# Designing a nanobody against a DUF35 protein

The target is a DUF35 domain-containing protein from Rhodobacterales.

Target sequence: MLNLEKPSLFERAGSGSELNLIFGECAACHQLHFPKTGYGCPRCGARPEEVLAVSRPGRATLLSFVTLHARLTPSLEVPCVVGEAEIAPGLIEEIMLSGAAEQYQDGMKITARAEPVERDGETVLACRFAPAEEA

Starting nanobody (VHH) sequence: EVQLVESGGGLVQAGGSLRLSCAASGFIVSINTMDWYRQAPGKQRVVVASIFSDGVTVYSNSVKGRFTISRDNAKNTVYLQMNSLKPEDTAVYYCAADLDNSDTKEYYRYWGQGTQVTVSS

Predicted starting complex, target first:
């Protein structure tokens, strides 16, 4: 099995390609944040030991998206589709979308999936959001 | 008992094709991630292809477009179709699975014995 690109941010949800996101849940203020850091709660300042790592399905609602044609960092492969997504109630994050922009629309349900990418000559699994299956 | 048995290796000319098989017993292939690895002489064992339980396939860049992983769920068997073979594809090929130990909630990797593929120029 290929290694995950960022195992502190996401993990496999099982034997399929779906990914969970790793949130911080503060025991003091009871709020979620992403990513979980070693600095404690970013909302209330609680100590690191009061923040629990919580793995949740990588489900999100796509708010907006754009195709980038210019590298913003050396590792960014272009063209790529980036979006803003609500990954939990009140948590909006910039995320990478899989494939071309034509398959997306604002308000669409999306889910995190493993996608192979090249990093330093090694193939690793990155997190890319794709359209969610209809329930 | 978990068992993975590879077959289909051999000697082939560059540009040729081989199909490897991995017969699995003691677990269900279709609900697990299955991998093909290879190990060239003096090198580390590296993954070349994976198939997830939902049917999604992934490949290393060195084999993408030339190799295809697939499965036959009724036969509990995984395949690696290798086309346009190159001398650098020469290696022992291993089938692997990461299986859940329900008692410990830990995944353990299981390997087959390997099958030799030799690509001559």
């Amino acid at each position: 099995m290929l290694n995950l690109e960022k195992p502190s941010l996401f993990e496999r949800a099982g034997s399929g390609s779906e990914l969970n996101l790793i949130f911080g849940e503060c025991a003091a203020c009871h709020q979620l944040h992403f990513p979980k850091t070693g600095y404690g709660c970013p909302r209330c300042g609680a100590r690191p030991e009061e923040v629990l790592a919580v793995s949740r399905p990588g489900r999100a609602t796509l708010l907006s998206f754009v195709t980038l044609h210019a590298r913003l960092t050396p590792s960014l492969e272009v063209p790529c589709v980036v979006g803003e997504a609500e990954i939990a109630p009140g948590l909006i994050e910039e995320i990478m979308l899989s494939g071309a922009a034509e398959q997306y629309q604002d308000g669409m349900k999306i889910t995190a999936r493993a996608e192979p990418v090249e990093r330093d000559g090694e193939t690793v699994l990155a997190c890319r959001f794709a359209p969610a299956e209809e329930a | 008992e978990v068992q993975l048995v590879e077959s289909g290796g051999g000697l082939v000319q560059a540009g040729g094709s081989l199909r490897l098989s991995c017969a699995a017993s003691g677990f269900i292939v279709s609900i697990n991630t299955m991998d093909w690895y290879r190990q060239a002489p003096g090198k580390q064992r590296v993954v070349v292809a994976s198939i997830f339980s939902d049917g999604v396939t992934v490949y290393s860049n060195s084999v993408k477009g030339r190799f295809t992983i697939s499965r036959d769920n009724a036969k509990n068997t995984v395949y690696l179709q290798m086309n346009s073979l190159k001398p650098e594809d020469t290696a022992v090929y291993y089938c692997a699975a990461d299986l859940d130990n329900s008692d410990t909630k830990e995944y353990y990797r299981y390997w087959g014995q390997g099958t030799q593929v030799t690509v001559s120029s």

The site on the target combines loop residues Met1, Leu2 and Gly14 to Ser17 with strand residues Arg12, Arg113, Ala114, Pro116, Glu118, Thr123 and Leu125. Numbering is sequential along each chain, not by an antibody scheme.

All structures and binding effects here are computed predictions, not experimental findings. Each variant mutates the template, meaning the best binder so far. The first template is the starting nanobody, which cannot be placed reliably on the target.

## 1. Positions 35, 52 and 109

Is the p.Asp35Val + p.Phe52Tyr + p.Arg109Gln variant worse at binding than the template?

Yes, it is predicted to be worse. It removes charges from CDR1 and CDR3 and adds a hydroxyl in CDR2. Neither design has a dependable pose, so contacts cannot explain the loss.

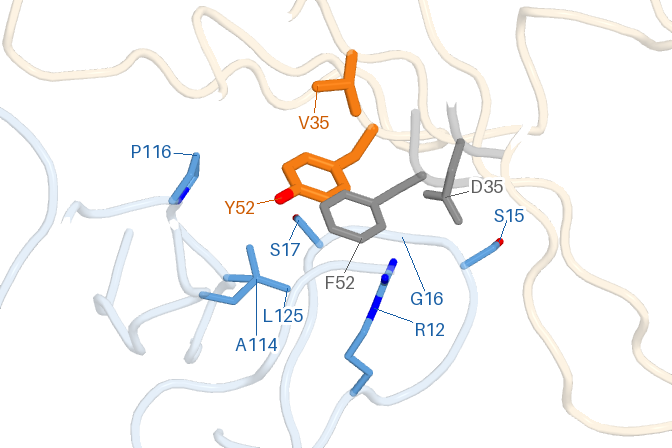
The p.Phe52Tyr + p.Asp35Val mutations are shown with old side chains gray, new ones orange and target residues, including Arg12 and Ser15 to Ser17, blue. Throughout, dashed lines are the polar contacts of just the one model drawn; the text counts only contacts that most of the models share.

## 2. Positions 32 and 54

For binding, is p.Asn32Ser + p.Asp54Gln an improvement or a regression?

A predicted regression. A polar CDR1 side chain shrinks and a CDR2 acid becomes a longer amide, while the binder's placement stays uncertain.

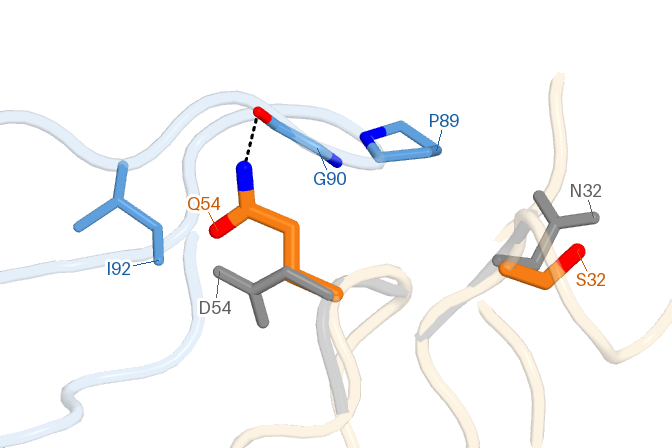
The p.Asp54Gln + p.Asn32Ser mutations appear with target Pro89, Gly90 and Ile92, the old binder overlaid on the new pose.

## 3. Position 54

If p.Asp54Gly were built, would it beat the template at binding?

Probably not; it is expected to fall short. Glycine removes the CDR2 carboxylate and loosens the backbone, but without a settled pose either effect could be responsible.

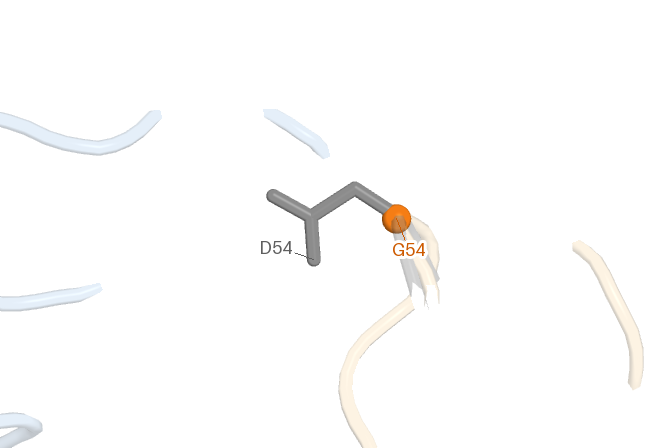
The p.Asp54Gly mutation appears with no target residue nearby, the old binder overlaid on the new pose.

## 4. Positions 31, 35 and 54

Does p.Ile31Asn + p.Asp35Ile + p.Asp54Leu compromise binding?

Yes, modelled binding is compromised. Acids in CDR1 and CDR2 turn hydrophobic and binder position 31 turns polar. No trustworthy interface emerges to suggest why this hurts.

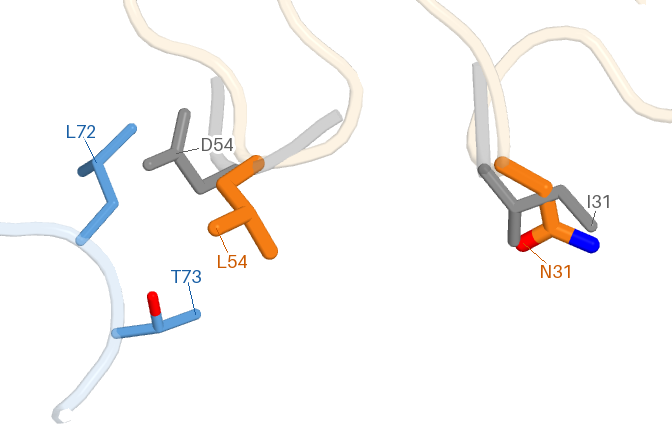
The p.Asp54Leu + p.Ile31Asn mutations appear with target Leu72 and Thr73, the old binder overlaid on the new pose.

## 5. Positions 52 and 58

Would p.Phe52Gln + p.Val58Tyr damage the interface?

Yes, predicted binding suffers. CDR2 loses an aromatic ring at one position and gains one at another, with the docking still unresolved.

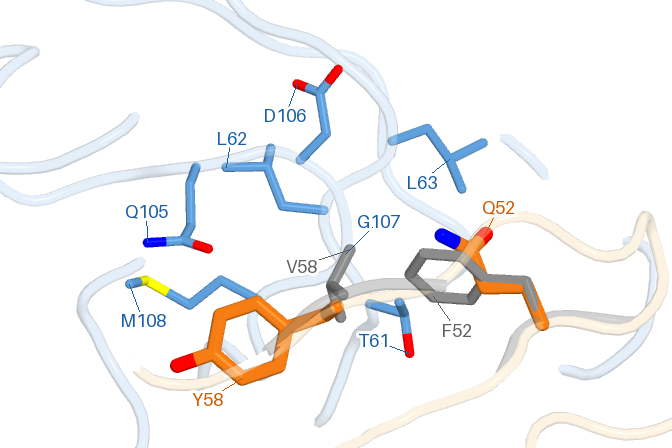
The p.Phe52Gln + p.Val58Tyr mutations appear with target Thr61 to Leu63 and Gln105 to Met108, the old binder overlaid on the new pose.

## 6. Positions 33, 53 and 57

Does p.Thr33Ser + p.Ser53Gly + p.Thr57Arg bind less well than the template?

Yes, computed binding is weaker. Side chains shrink in CDR1 and CDR2, and CDR2 gains a positive charge. There are again no reliable contacts to interpret, and the starting design remains the template.

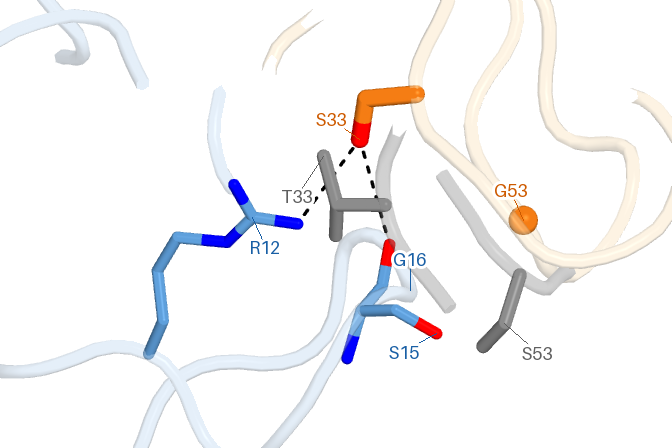
The p.Ser53Gly + p.Thr33Ser mutations are drawn with target Arg12, Ser15 and Gly16.

## 7. Position 107

Is p.Tyr107Phe a step forward or back for binding?

A predicted step forward, and it becomes the template. With this CDR3 hydroxyl gone, the binder takes a credible pose in which its Phe107 just grazes target Ser15. So faint a contact does not itself explain the gain.

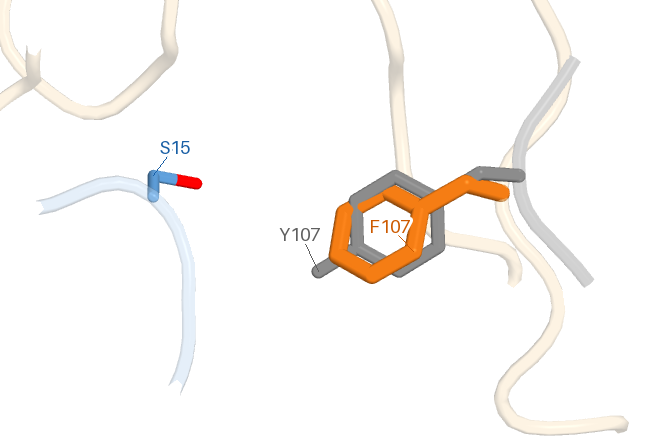
The p.Tyr107Phe mutation is drawn with target Ser15.

## 8. Position 105

Would a binder carrying p.Lys105Gly outperform the template?

Probably not; they are predicted to be even, so the template stays. Neither lysine nor glycine at this CDR3 position keeps a lasting contact with the target, which may be why the side chain is dispensable.

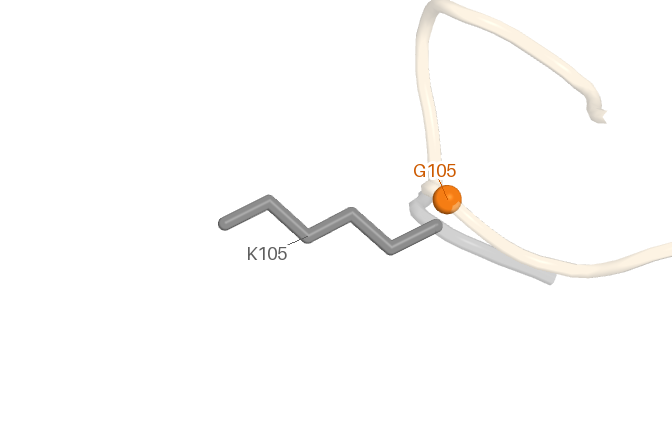
The p.Lys105Gly mutation is shown with no target residue close enough to draw.

## 9. Positions 33, 98 and 101

Is binding compromised by p.Thr33Val + p.Asp98Glu + p.Asn101Asp?

No, predicted binding strengthens greatly, and all three mutations enter the template. In CDR3, binder Asp98 only brushes target Met1. The longer Glu98 rests against Met1, hydrogen-bonds to its backbone and forms a salt bridge with target Arg12, plausibly thanks to its extra reach.

In CDR1, binder Thr33 contacts target Met1 and hydrogen-bonds to Arg12 and the Ser15 backbone. Val33, lacking the hydroxyl, simply lies against Ser15. Binder position 101 in CDR3 has no persistent contact before or after, while binder Phe107 gains packing against target Gly14. No single mutation can take the credit.

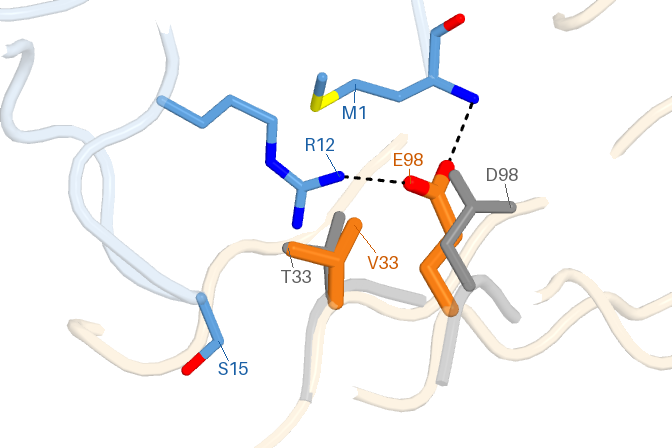
The p.Thr33Val + p.Asp98Glu mutations are drawn with target Met1, Arg12 and Ser15.

## 10. Position 52

Does p.Phe52His harm the interface?

Yes, modelled binding suffers badly. In the template, CDR2 residue Phe52 lies against target Met1, Gly16 and Ser17; with histidine, the pose becomes unreliable. A smaller, more polar ring probably suits the methionine and the flat glycine surface poorly.

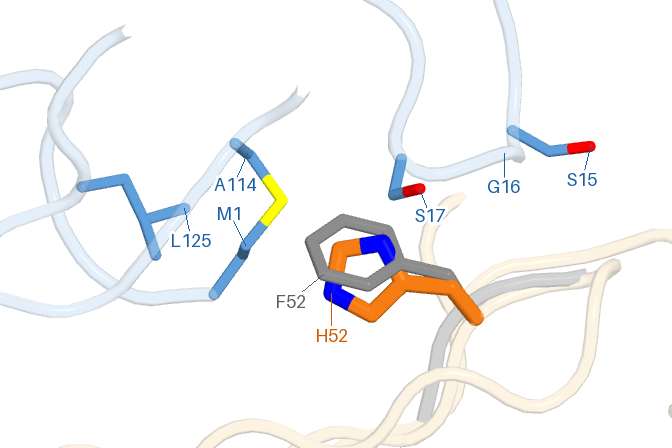
The p.Phe52His variant is overlaid on the earlier pose, with target residues including Met1, Gly16 and Ser17.

## 11. Positions 33, 52 and 54

Is p.Val33Tyr + p.Phe52Glu + p.Asp54Ser a poorer binder than the template?

Yes, it is predicted to be far poorer, with no dependable pose. Tyrosine may crowd target Ser15, where binder Val33 sits, and glutamate brings charge to the packing site of binder Phe52. Serine replaces binder Asp54, which touches target Gly16 and Ser17, hydrogen-bonds to Ser17 and forms a salt bridge with Arg113. Any of these changes could contribute.

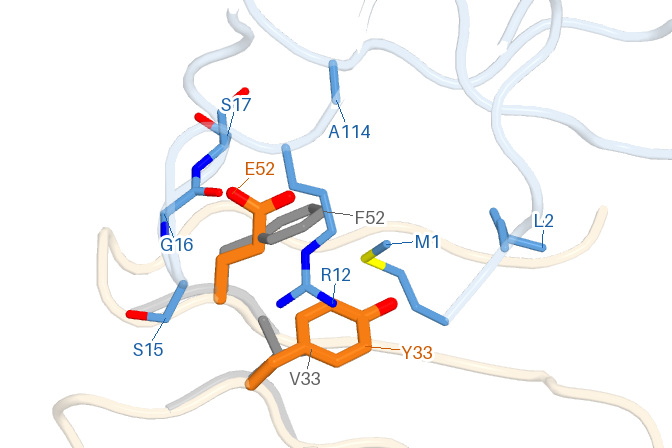
The p.Phe52Glu + p.Val33Tyr mutations are overlaid on the earlier pose, with target residues including Met1, Arg12 and Ser15.

## 12. Position 52

Does p.Phe52Leu improve binding or set it back?

Neither; predicted binding is on par, and the template is kept. Like phenylalanine, leucine covers target Met1, Gly16 and Ser17, suggesting that hydrophobicity matters more here than aromaticity. Binder Asn61 gains a hydrogen bond to the target Gly121 backbone, while binder Ile31 loses its backbone bond to target Ser15 and binder Val58 leaves target Pro116.

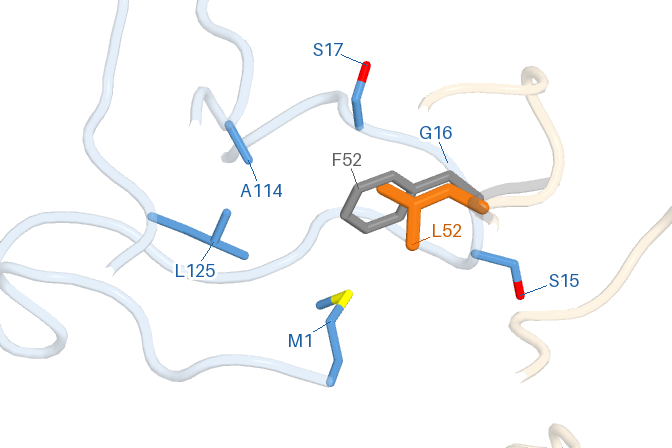
The p.Phe52Leu mutation is drawn with target residues including Met1, Gly16 and Ser17.

## 13. Positions 50, 98 and 107

If made, would p.Ser50Asp + p.Glu98Asp + p.Phe107Met bind better than the template?

Probably not; it is expected to fall short. In CDR2, binder Ser50 only skims target Met1 and Leu2, whereas Asp50 hydrogen-bonds to their backbone and presses against Met1. However, the shorter binder Asp98 loses the salt bridge to target Arg12 and the bond to Met1, which it hardly reaches. Binder Met107 merely grazes target Arg12, where Phe107 covers Arg12 and Gly14. The CDR3 losses seem to outweigh the CDR2 gain.

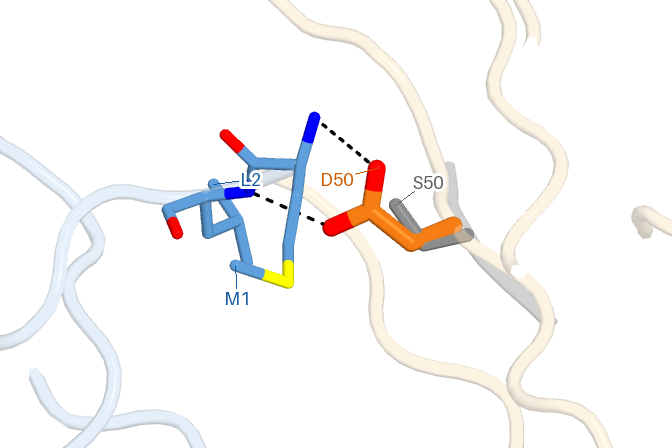
The p.Ser50Asp mutation is drawn with target Met1 and Leu2.

## 14. Positions 31 and 53

Does p.Ile31Lys + p.Ser53Ala weaken binding?

No, it strengthens predicted binding, and both mutations join the template. Binder position 31 in CDR1 hydrogen-bonds to target Ser15 through its backbone with either side chain. In CDR2, Ala53 keeps the packing and backbone-to-backbone bond with target Ser15 but gives up serine's bonds to the backbone of target Ser15 and Gly16. With no contact gained, the improvement goes unexplained.

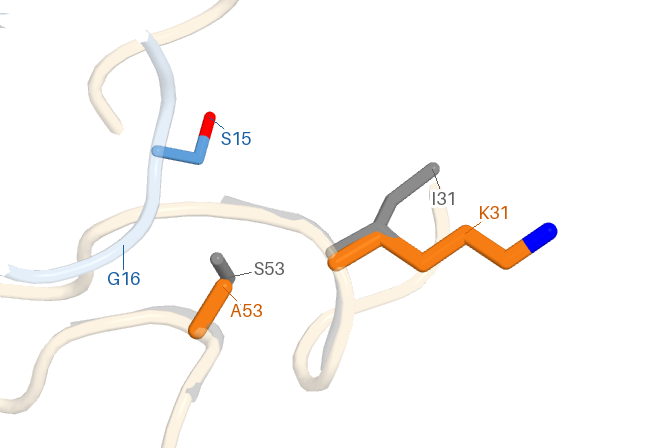
The p.Ser53Ala + p.Ile31Lys mutations are drawn with target Ser15 and Gly16.

## 15. Positions 54, 98 and 107

Is the interface damaged by p.Asp54Ser + p.Glu98Gln + p.Phe107Glu?

Yes, computed binding suffers severely and the pose becomes uncertain. Binder Ser54 may be too short to reproduce aspartate's hydrogen bonds to target Ser17, and neutral Gln98 cannot form a salt bridge with target Arg12. Binder Glu107 lacks the ring that covers target Arg12 and Gly14. The separate costs are unknown.

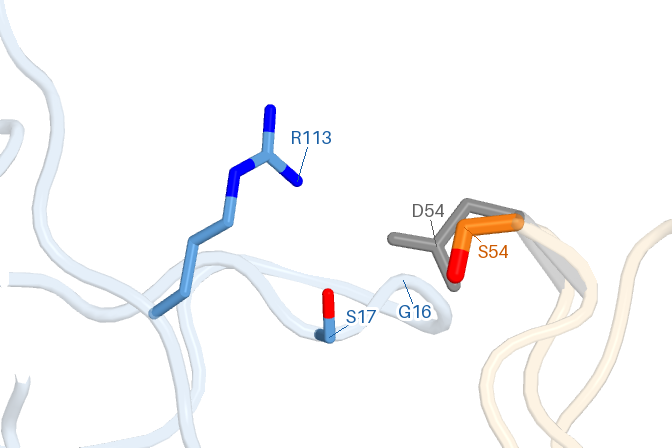
The p.Asp54Ser mutation is overlaid on the earlier pose, with target Gly16, Ser17 and Arg113.

## 16. Positions 53 and 54

Is p.Ala53Tyr + p.Asp54Tyr worse at binding than the template?

Yes, it is predicted to be much worse, and it no longer docks convincingly. Binder Ala53 and Asp54 fit closely against the target loop from Ser15 to Ser17. Bulky rings probably crowd that loop, and the carboxylate that bonds to it is gone.

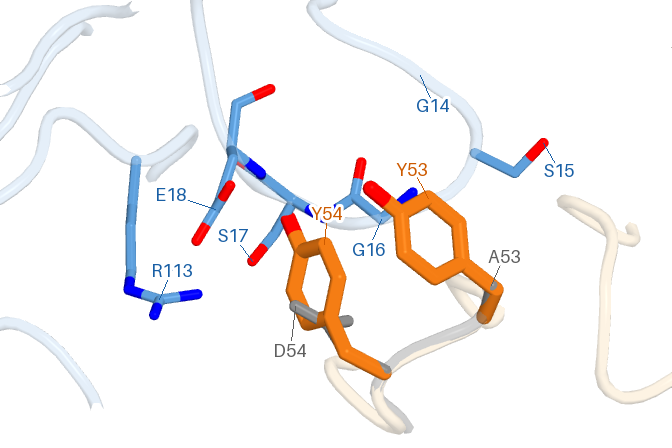
The p.Asp54Tyr + p.Ala53Tyr mutations are overlaid on the earlier pose, with target Gly14 to Glu18 and Arg113.

## 17. Positions 52, 57 and 108

Is p.Phe52Leu + p.Thr57Ile + p.Tyr108Glu a gain or a loss for binding?

Neither; modelled binding is comparable, and the template stands. Binder Leu52 again preserves packing against target Met1, Gly16 and Ser17. Positions 57 in CDR2 and 108 in CDR3 make no sustained target contact in either form. Binder Lys31 loses its bond to target Ser15. Binder Asn61 trades packing against target Glu118 and a bond from its own backbone to Thr123 for side-chain bonds to target Thr123 and the Gly121 backbone.

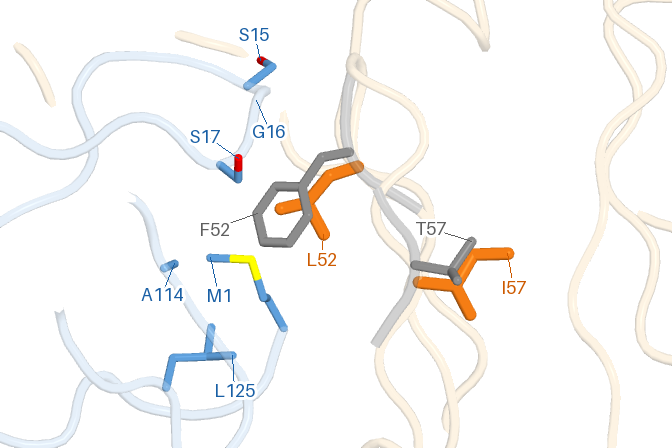
The p.Phe52Leu + p.Thr57Ile mutations are drawn with target residues including Met1, Gly16 and Ser17.

## What this target wants from a binder

The best design is variant 14, carrying p.Ile31Lys + p.Thr33Val + p.Ser53Ala + p.Asp98Glu + p.Asn101Asp + p.Tyr107Phe. It is predicted to bind far better than the start, with moderate confidence in its interface.

Final sequence: EVQLVESGGGLVQAGGSLRLSCAASGFIVSKNVMDWYRQAPGKQRVVVASIFADGVTVYSNSVKGRFTISRDNAKNTVYLQMNSLKPEDTAVYYCAAELDDSDTKEFYRYWGQGTQVTVSS

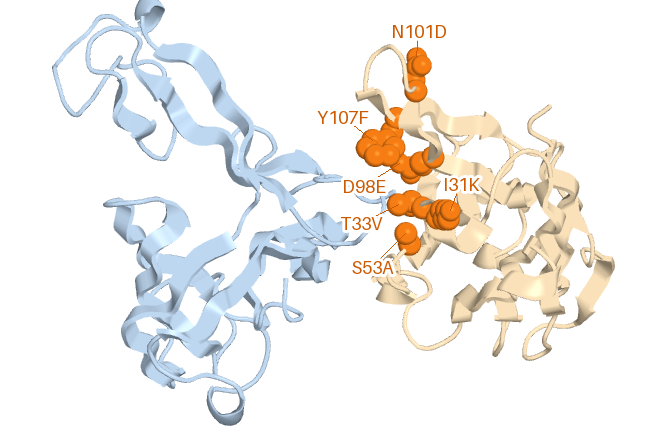
The final complex shows the target in pale blue and the binder in pale orange, with side chains that differ from the start as orange spheres.

The predictions favor a binder that holds both the target's N-terminus and its Gly14 to Ser17 loop. In CDR3, they favor Glu98, an acid long enough to reach target Arg12 and the Met1 backbone, and Phe107, whose ring covers target Arg12 and Gly14. In CDR2, they favor hydrophobic phenylalanine or leucine at 52, a small alanine at 53 and aspartate at 54 to hydrogen-bond with target Ser17. In CDR1, compact Val33 and the Lys31 backbone meet target Ser15.

Around this core, binder framework residues Tyr37 and Val47 engage the target's N-terminus, and Asn61 meets target Glu118 and Thr123. Binder Val56 touches target Ser17, and binder Val58 rests against target Leu2, Pro116 and Leu125.

The predictions disfavor polar or charged side chains at binder position 52 and replacing Asp54. They also argue against bulky rings at binder positions 33 and 53, shortening or neutralizing Glu98, and removing the ring at 107, though these last warnings rest on combined mutations.